This thread is about a minibinder against the putative ABC transport system ATP-binding protein from Microbacteriaceae.

Target sequence: MFQQFFLNPNASVLENVVLPLKIAGVGARERKARGIAVLAQLELDDKARNKAIDLSGGQKQRVVIARALVNNPKVIFADEPTGNLDSATGRLVEDMLFTLNKEHGITLVIVTHDTELAARCDRQMFIRDGREVRSLDNQGAAA

Starting binder sequence: EDLSPEEEIELALKLFLEALEKGDADEWSPEGKAIKYAKDPEVREAVKKVMKKIAKAVKKKKEIKIVWRVAKN

This is the structural model for those sequences.
Amino acid sequence: MFQQFFLNPNASVLENVVLPLKIAGVGARERKARGIAVLAQLELDDKARNKAIDLSGGQKQRVVIARALVNNPKVIFADEPTGNLDSATGRLVEDMLFTLNKEHGITLVIVTHDTELAARCDRQMFIRDGREVRSLDNQGAAA
Amino acid sequence: EDLSPEEEIELALKLFLEALEKGDADEWSPEGKAIKYAKDPEVREAVKKVMKKIAKAVKKKKEIKIVWRVAKN
């Protein structure tokens, strides 16, 4: 259930990640343990005590992904997950998402304009004027 | 008779797009007839979010691309 792109900039990374567990009533010790474990999956556990405002854009995006992971989901929805990142940083975030899919059994559902990201997925649905179209690039190339 | 997660996502989204073309989906898109083909609760929630995003994009006359990669088992 990955939908949120907003972090509390003055809260720690760990506080941002465990928010869904806090809302669910999970105790503080368990929240911390699960939050650290998810951050370690994303290679960000060394930043757990940092304030979210101090992170790079790519690190912030990894925190958002960690927050989506903390409840052990089977499916993650991502809305433009690399939309504000440079191409190199965007690629790192993409690789982490596909590692979650490949190694952790998580289905990814992604809204994106990134053609390279889309090409790495099993299916794509391109919608224009309320109708599914094959692809704007394919239509330009014919056939 | 059970659909794979990939088949559930695709069927639900295609049925939703059919409803949009008929003009029926504005208020009911995430919750309409199409969503019942997503049996897994987490797939269902993700599909609802996608449907809301599609409906918003159609209302604003924006193009949107949705991609998915299913977990392999």
């Amino acid at each position: 259930m990955f939908q949120q792109f907003f972090l509390n900039p003055n809260a720690s990374v760990l506080e941002n990640v465990v928010l869904p567990l806090k809302i669910a009533g999970v105790g503080a010790r368990e929240r911390k343990a699960r939050g650290i474990a998810v951050l370690a999956q994303l290679e960000l556990d060394d930043k757990a005590r940092n304030k979210a405002i101090d992170l790079s854009g790519g690190q912030k995006q990894r925190v958002v992904i960690a927050r989506a992971l903390v409840n052990n989901p089977k499916v993650i929805f991502a809305d433009e997950p690399t939309g504000n990142l440079d191409s190199a940083t965007g690629r790192l975030v993409e690789d982490m998402l596909f590692t979650l899919n490949k190694e952790h059994g998580i289905t990814l559902v992604i809204v994106t304009h990134d053609t390279e990201l889309a090409a790495r997925c099993d299916r794509q649905m391109f919608i224009r004027d309320g109708r599914e179209v094959r692809s704007l690039d394919n239509q330009g190339a014919a056939a | 008779e059970d659909l794979s997660p990939e088949e559930e996502i695709e069927l639900a989204l295609k049925l939703f797009l059919e409803a949009l073309e008929k003009g029926d989906a504005d208020e009911w898109s995430p919750e309409g007839k199409a969503i019942k083909y997503a049996k897994d609760p987490e797939v269902r929630e993700a599909v609802k979010k996608v449907m809301k995003k599609i409906a918003k994009a159609v209302k604003k006359k924006k193009e949107i691309k949705i991609v998915w990669r299913v977990a392999k088992n």

The structures here are computer models, and every effect on binding is a computed interface score rather than a lab measurement.

## E42I

Note on E42I: predicted binding goes down. Glu42 sits on the binder's third helix, where its side chain hydrogen-bonds to the backbone of the target's Lys74 and Val75 and rests against Pro73. The model can't place Ile42 reliably, so its new contacts can't be read. A likely reason for the drop is that isoleucine's side chain can't form hydrogen bonds. The starting design remains the working design.

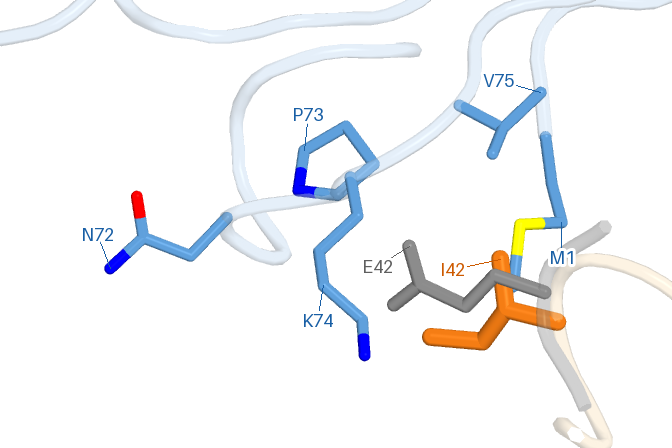
Close-up of E42I near the target's Pro73, Lys74 and Val75, with the old side chain in gray, the new one in orange and target residues in blue. Here and below, any dashes link polar atoms that lie close in one sampled model; the discussion ignores those that don't recur across predictions.

## K65I and I66V

Versus the working design, K65I together with I66V is predicted to bind far better. Both positions are on the binder's edge strand, which pairs with a strand of the target. Lys65 touches only Phe126 with its side chain, while Ile65 reaches Thr112, His113, Thr115, Ala118, Phe126 and Leu136. Val66 keeps the backbone pairing with the target's Met125. An uncharged, greasy side chain probably suits the patch around Phe126 better than lysine does, but the mutations arrive together, so neither can claim the gain alone. Both carry forward into the new working design.

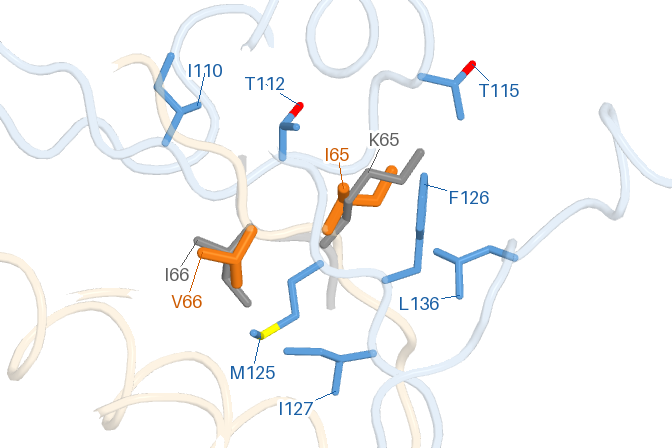
Close-up of K65I and I66V beside the target's Thr112, Met125, Phe126 and Leu136.

## K14H

According to the structural model, K14H decreases binding to the target. Lys14, on the first helix, lies near the target's Arg123, a like charge. His14 instead packs against Met125 and hydrogen-bonds to Glu132, which looks fine on paper. Elsewhere, the binder's Leu17 loses its contact with Glu132 and Ala46 loses Val109. These contacts don't clearly explain the predicted drop, and Lys14 stays.

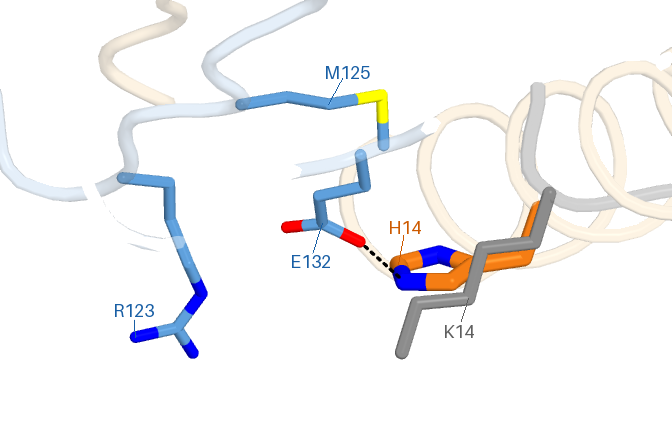
Close-up of K14H near the target's Arg123, Met125 and Glu132.

## I54T and R69F

Binding to the target is what is examined for the variant carrying I54T and R69F, and the predicted result is a large loss relative to the working design. Arg69, at the end of the binder's strand, forms a salt bridge with the target's Asp122, hydrogen bonds to Asn101 and the backbone of Arg120, and a backbone pairing with Leu108. Phe69 keeps only loose contact with Leu108, Cys121 and Asp122. On the third helix, Ile54 packs against Ile127, and Thr54 hardly reaches it. Losing arginine's charge next to Asp122 probably hurts, but the test can't separate the two mutations. Neither is kept.

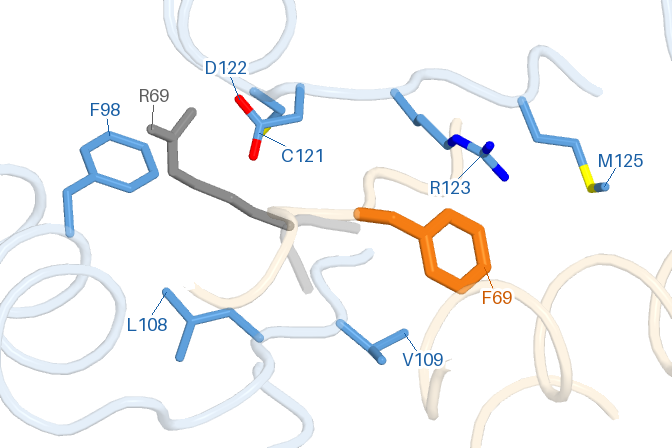
Close-up of R69F near the target's Phe98, Leu108, Cys121 and Asp122.

## I65P

Evaluated: I65P. This binder is predicted to bind far more weakly than the working design. Pro65 still shows the backbone hydrogen bond with the target's Thr112 and touches Thr112, His113 and Phe126, but contacts with Thr115, Ala118 and Leu136 disappear. The likeliest problem is proline itself: its ring restricts the backbone, which rarely suits the middle of a strand. Ile65 stays.

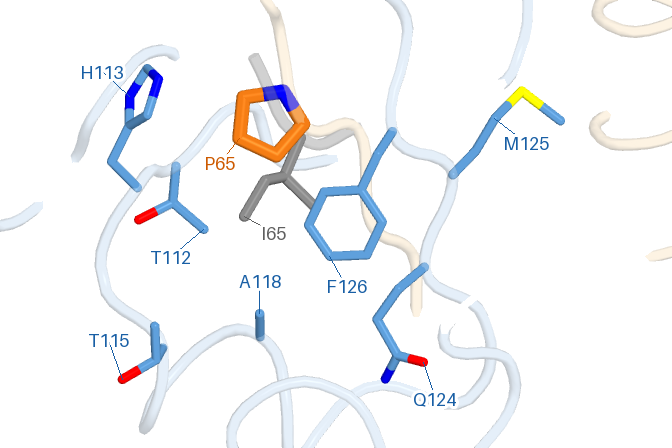
Close-up of I65P near the target's Thr112, His113, Thr115, Ala118 and Phe126.

## E10F

Once E10F is introduced, the binder becomes a weaker binder, by prediction. Glu10, on the first helix, makes a salt bridge with the target's Arg123. Phe10 packs on Met125 instead. Lys14 picks up a salt bridge with Glu132, but the binder's Arg69 loses its own with Asp122. A plausible reading is that phenylalanine, with neither charge nor polar group, can't make up for the lost partner of Arg123. The working design keeps Glu10.

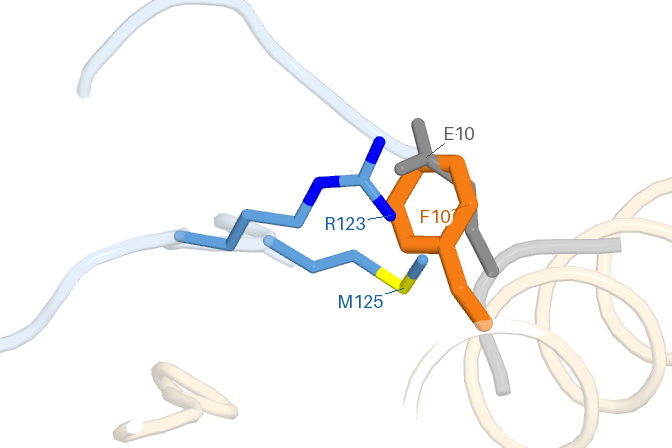
Close-up of E10F near the target's Arg123 and Met125.

## E6N

Note on E6N: predicted binding stays put. Glu6, near the start of the first helix, only grazes the target's Arg123 in the working design, while Asn6 packs against it. Around it, Lys14 gains a salt bridge with Glu132, and Leu17 and Glu42 each lose a contact. Since Glu6 contributes little here, swapping it probably costs little. With no gain, Glu6 remains.

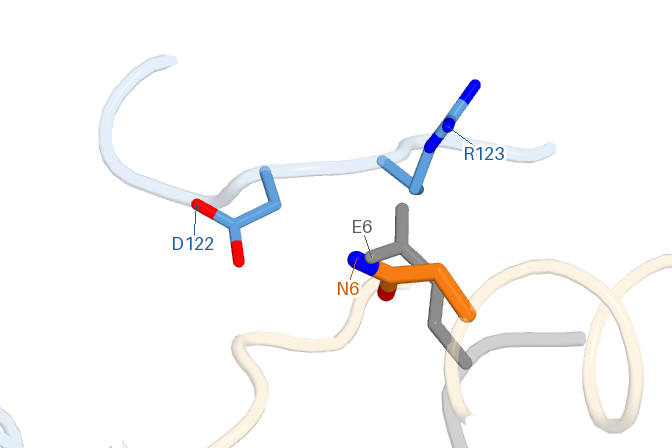
Close-up of E6N near the target's Asp122 and Arg123.

## V66F

Versus the working design, V66F is predicted to bind far worse. Val66 pairs with the target's Met125 through its backbone, and its side chain has no listed contact with the target. Phe66 keeps that pairing, yet the binder's Ala46 loses Val109 and Arg69 loses its salt bridge with Asp122. Phenylalanine is much larger than valine, so its bulk may disturb the surrounding fit. Val66 stays.

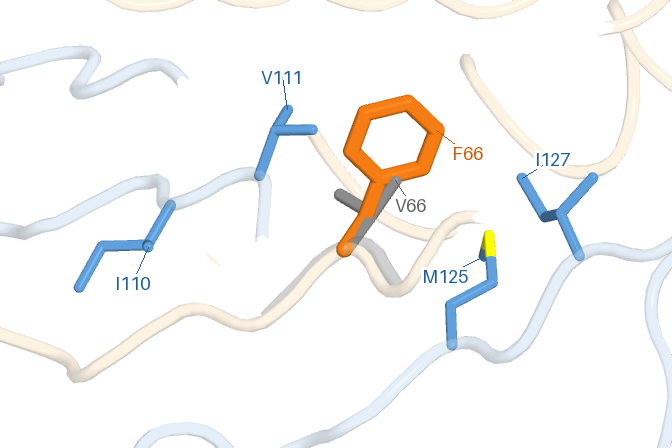
Close-up of V66F near the target's Ile110, Val111, Met125 and Ile127.

## W68F

According to the structural model, W68F decreases binding to the target. Trp68 lies on the strand against the target's Val109, Arg123 and Met125, with backbone pairing to Asp122 and Arg123. Phe68 retains every one of those contacts, so the contact list explains little. Phenylalanine is the smaller aromatic, and it may simply cover less of the surface. Trp68 is retained.

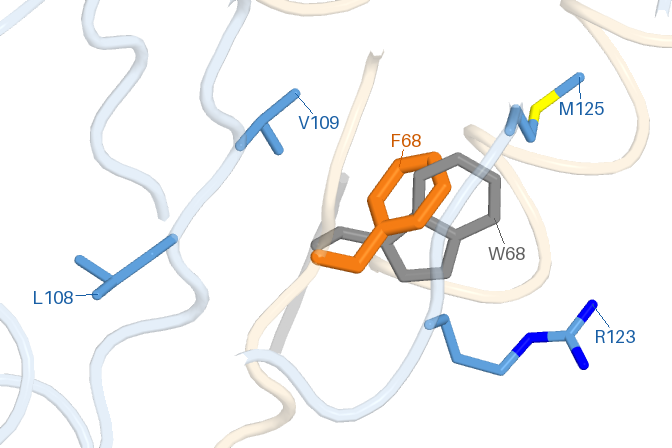
Close-up of W68F near the target's Leu108, Val109, Arg123 and Met125.

## E10Y

Binding to the target is what is examined for the E10Y variant, and the predicted result is parity with the working design. Tyr10 gives up Glu10's salt bridge with the target's Arg123, but packs on Arg123, Met125 and Glu132 and hydrogen-bonds to Glu132. Unlike phenylalanine, tyrosine carries a hydroxyl group, and that polar contact may offset the lost charge pair. Glu10 stays, since nothing is gained.

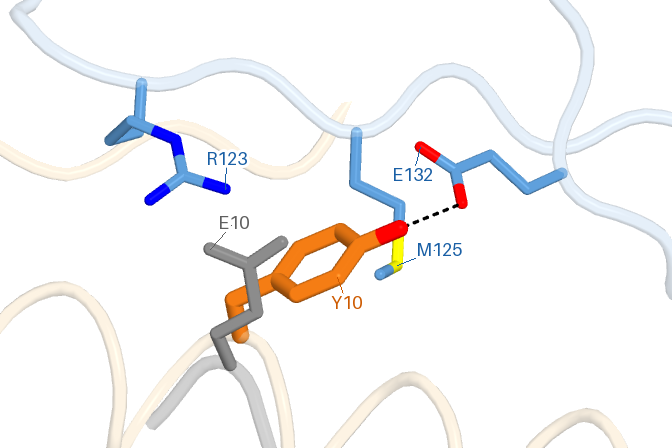
Close-up of E10Y near the target's Arg123, Met125 and Glu132.

## L17H

Evaluated: L17H. This binder is predicted to bind far more weakly than the working design. Leu17, midway along the first helix, packs on the target's Ile127 and Glu132. His17 touches Met125 and Glu132 but leaves Ile127. Nearby, the binder's Leu13 loses Met125, and Glu21 loses its salt bridge with Arg131. Histidine is more polar than leucine, which probably makes it a poorer neighbor for Ile127. Leu17 stays.

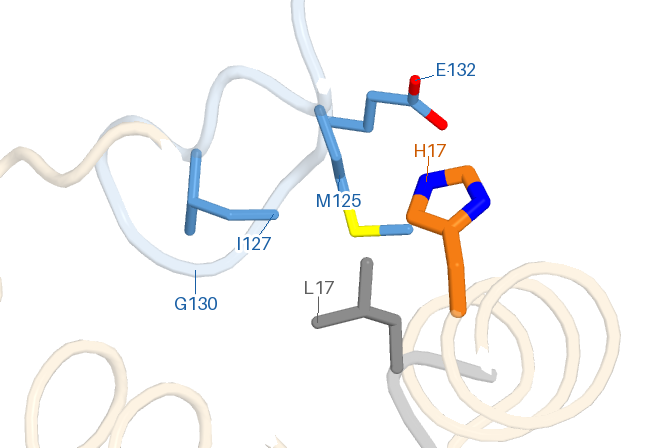
Close-up of L17H near the target's Met125, Ile127 and Glu132.

## I64Y and I65N

Once I64Y and I65N are introduced, the binder becomes a much weaker binder, by prediction. Both residues sit on the strand and keep their backbone pairing, with the target's Ile127 and Thr112 respectively. Tyr64 swaps side-chain packing on Ile127 for Val111 and His113. Asn65 adds a side-chain hydrogen bond to the backbone of Thr112, but keeps only Ala118 and Phe126 of Ile65's packing partners. Polar asparagine probably fits this greasy patch poorly, though the two effects can't be separated. Both isoleucines remain.

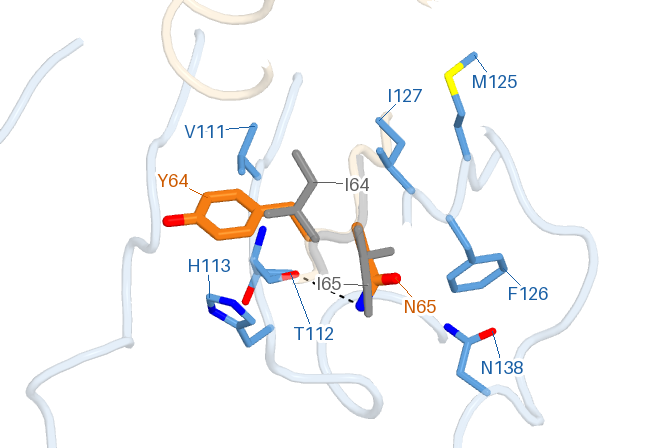
Close-up of I64Y and I65N near the target's Val111, Thr112, His113, Phe126 and Ile127.

## I54L

Note on I54L: predicted binding goes down. Ile54, on the third helix, packs on the target's Ile127, and so does Leu54. The binder's Val70 even gains a backbone hydrogen bond to Asn101. The contacts therefore don't account for the result; the two side chains are the same size but branch differently, so shape may matter. Ile54 is kept.

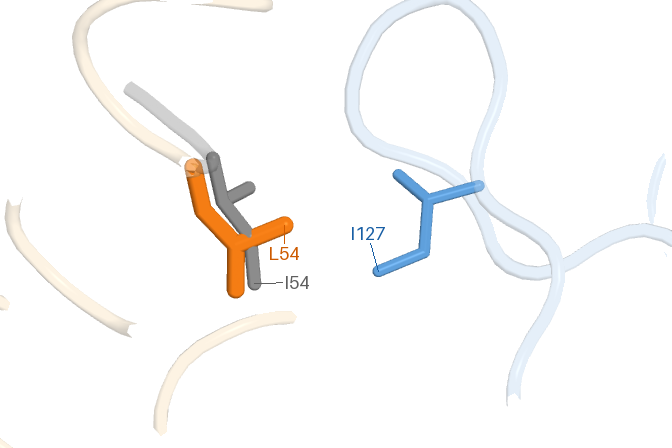
Close-up of I54L near the target's Ile127.

## A46E

Versus the working design, A46E is predicted to bind far worse. Ala46 faces the target's Val109 from the third helix. Glu46 turns up against Val75 instead, where the binder's Glu42 loses both its packing and its hydrogen bond to the Val75 backbone. Glu21 also loses its salt bridge with Arg131. A large, charged side chain is probably a bad match for a spot lined by valines. Ala46 stays.

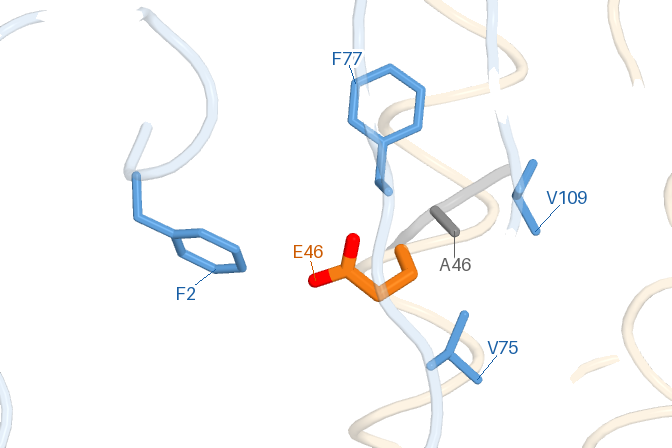
Close-up of A46E near the target's Phe2, Val75, Phe77 and Val109.

## E21N and R69V

According to the structural model, E21N with R69V decreases binding to the target. Asn21, on the first helix, trades a salt bridge with the target's Arg131 for a hydrogen bond to the backbone of Gly130. Val69 keeps the backbone bonds to Leu108 and Asn101, but loses the salt bridge with Asp122 and the side-chain hydrogen bonds to Asn101 and the Arg120 backbone. Each mutation removes a charge that has an opposite partner on the target, a plausible cause, but their shares are unknown. The working design is unchanged.

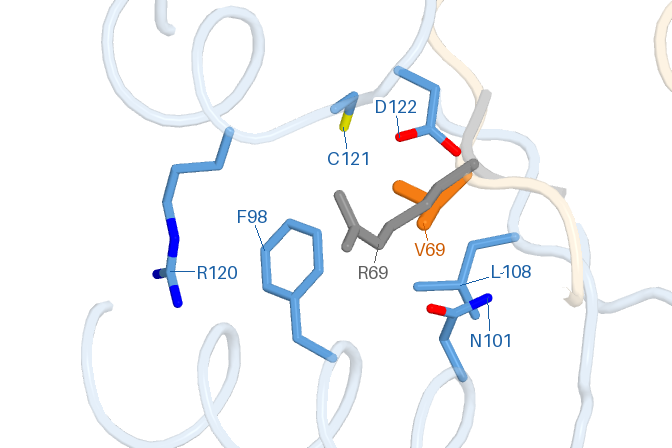
Close-up of R69V near the target's Phe98, Asn101, Leu108, Arg120 and Asp122.

## I65V

Binding to the target is what is examined for the I65V variant, and the predicted result is parity with the working design. Val65 keeps the backbone pairing with the target's Thr112 but packs only on Phe126, a far shorter list than Ile65 has. Valine is still greasy and branched, which may be what this position mostly needs. Ile65 stays in place.

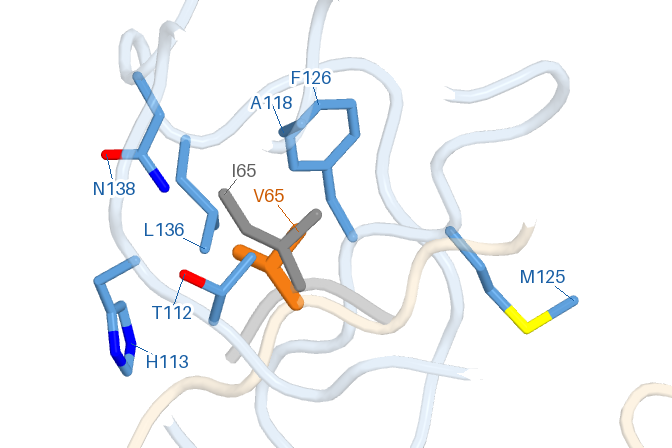
Close-up of I65V near the target's Thr112, His113, Ala118, Phe126 and Leu136.

## A71Q

Evaluated: A71Q. This binder is predicted to bind more weakly than the working design. Ala71, in the loop after the strand, packs on the target's Gly105 and Ile106 and makes a backbone hydrogen bond to Thr107. Gln71 keeps only Gly105. The longer side chain may not fit without shifting the loop. Ala71 stays.

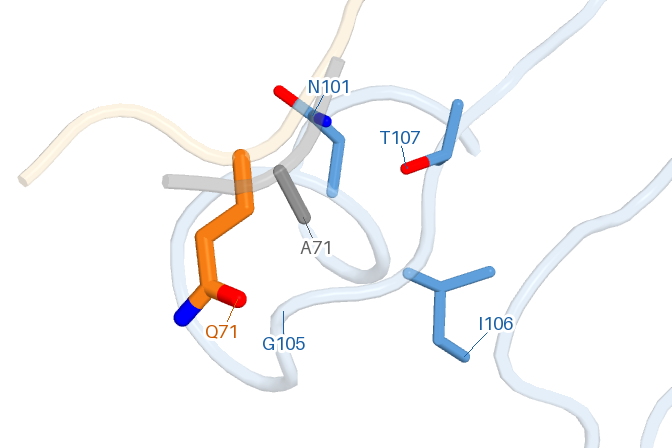
Close-up of A71Q near the target's Asn101, Gly105, Ile106 and Thr107.

## V67G

Once V67G is introduced, the binder becomes a tighter binder, by prediction. Val67 packs its side chain on the target's Ile110, Ala118, Cys121 and Gln124. Gly67 gives all that up and keeps just the backbone pairing with Ile110. Elsewhere, Glu6 packs on Arg123 and Lys14 on Met125. The contacts don't really explain a gain; valine may have been slightly crowded here. V67G joins the working design.

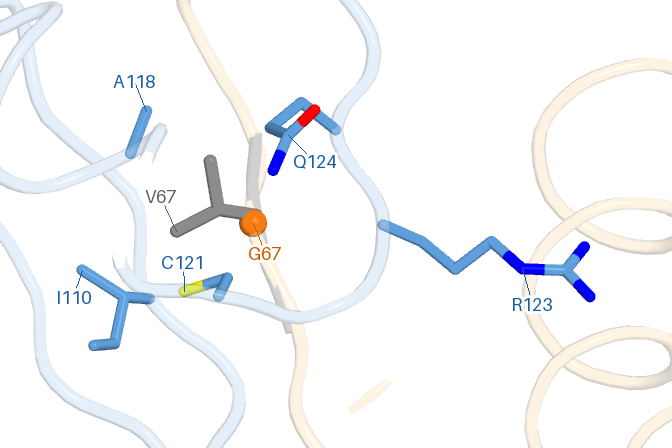
Close-up of V67G near the target's Ile110, Ala118, Cys121 and Gln124.

## V50A

Note on V50A: predicted binding goes up. Val50, on the third helix, packs on the target's Phe77. Ala50 makes only light contact with Phe77, Val109 and Val111. Meanwhile, the binder's Leu17 gains Met125 and Ile65 gains Ala118. A smaller side chain may let the helix settle better, though that is a guess. V50A is carried forward.

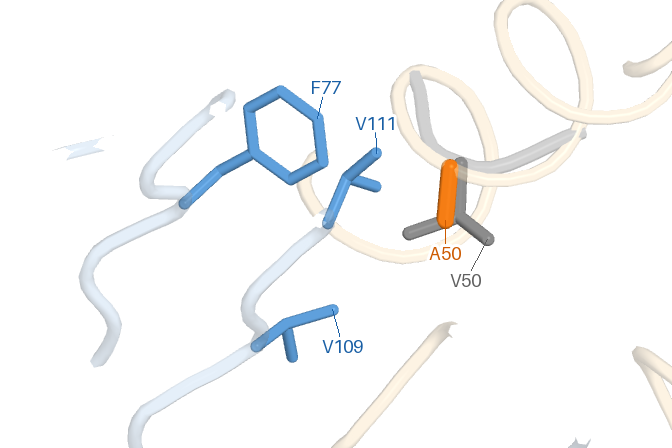
Close-up of V50A near the target's Phe77, Val109 and Val111.

## The final design

V50A completes the best design overall, which also carries K65I, I66V and V67G. It is predicted to bind far better than the starting design.

Final binder sequence: EDLSPEEEIELALKLFLEALEKGDADEWSPEGKAIKYAKDPEVREAVKKAMKKIAKAVKKKKEIIVGWRVAKN

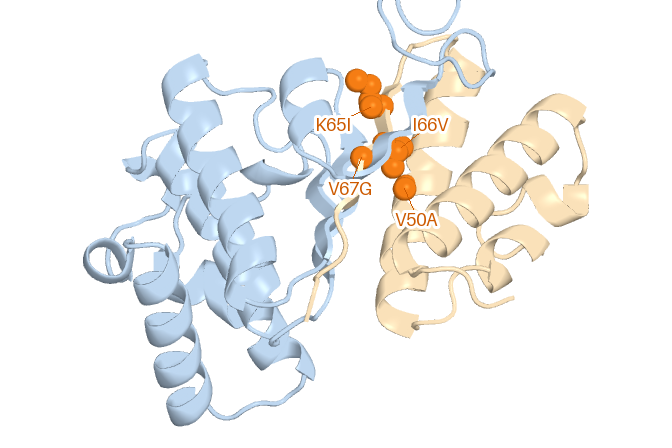
The whole final complex, with the target in pale blue, the binder in pale orange and the side chains that differ from the start as orange spheres.

## What this target wants from a binder

The predictions favor a binder strand that pairs with the target's exposed strand edges, flanked by two helices. At 65, use a greasy, branched side chain: isoleucine and valine score alike, proline does badly, and asparagine does too, though only alongside I64Y. Keep 66 modest in size, because phenylalanine is heavily penalized. Glycine beats valine at 67, and tryptophan beats phenylalanine at 68. Arginine looks valuable at 69, facing Asp122, although both replacements were tested with a second mutation.

On the third helix, the predictions favor glutamate at 42 for the Lys74 and Val75 backbone, small residues at 46 and 50, and isoleucine over leucine at 54. Avoid a charge at 46.

On the first helix, leucine suits 17 and histidine doesn't. Position 10 accepts glutamate or tyrosine but not phenylalanine, so something polar seems to help near Arg123 and Glu132. Lysine is preferred to histidine at 14, for no clear reason, while 6 tolerates asparagine. In the final loop, keep 71 small.

The broader lesson is that counting contacts isn't enough: V67G loses several and is still predicted to improve binding, while W68F keeps them all and is predicted to weaken it.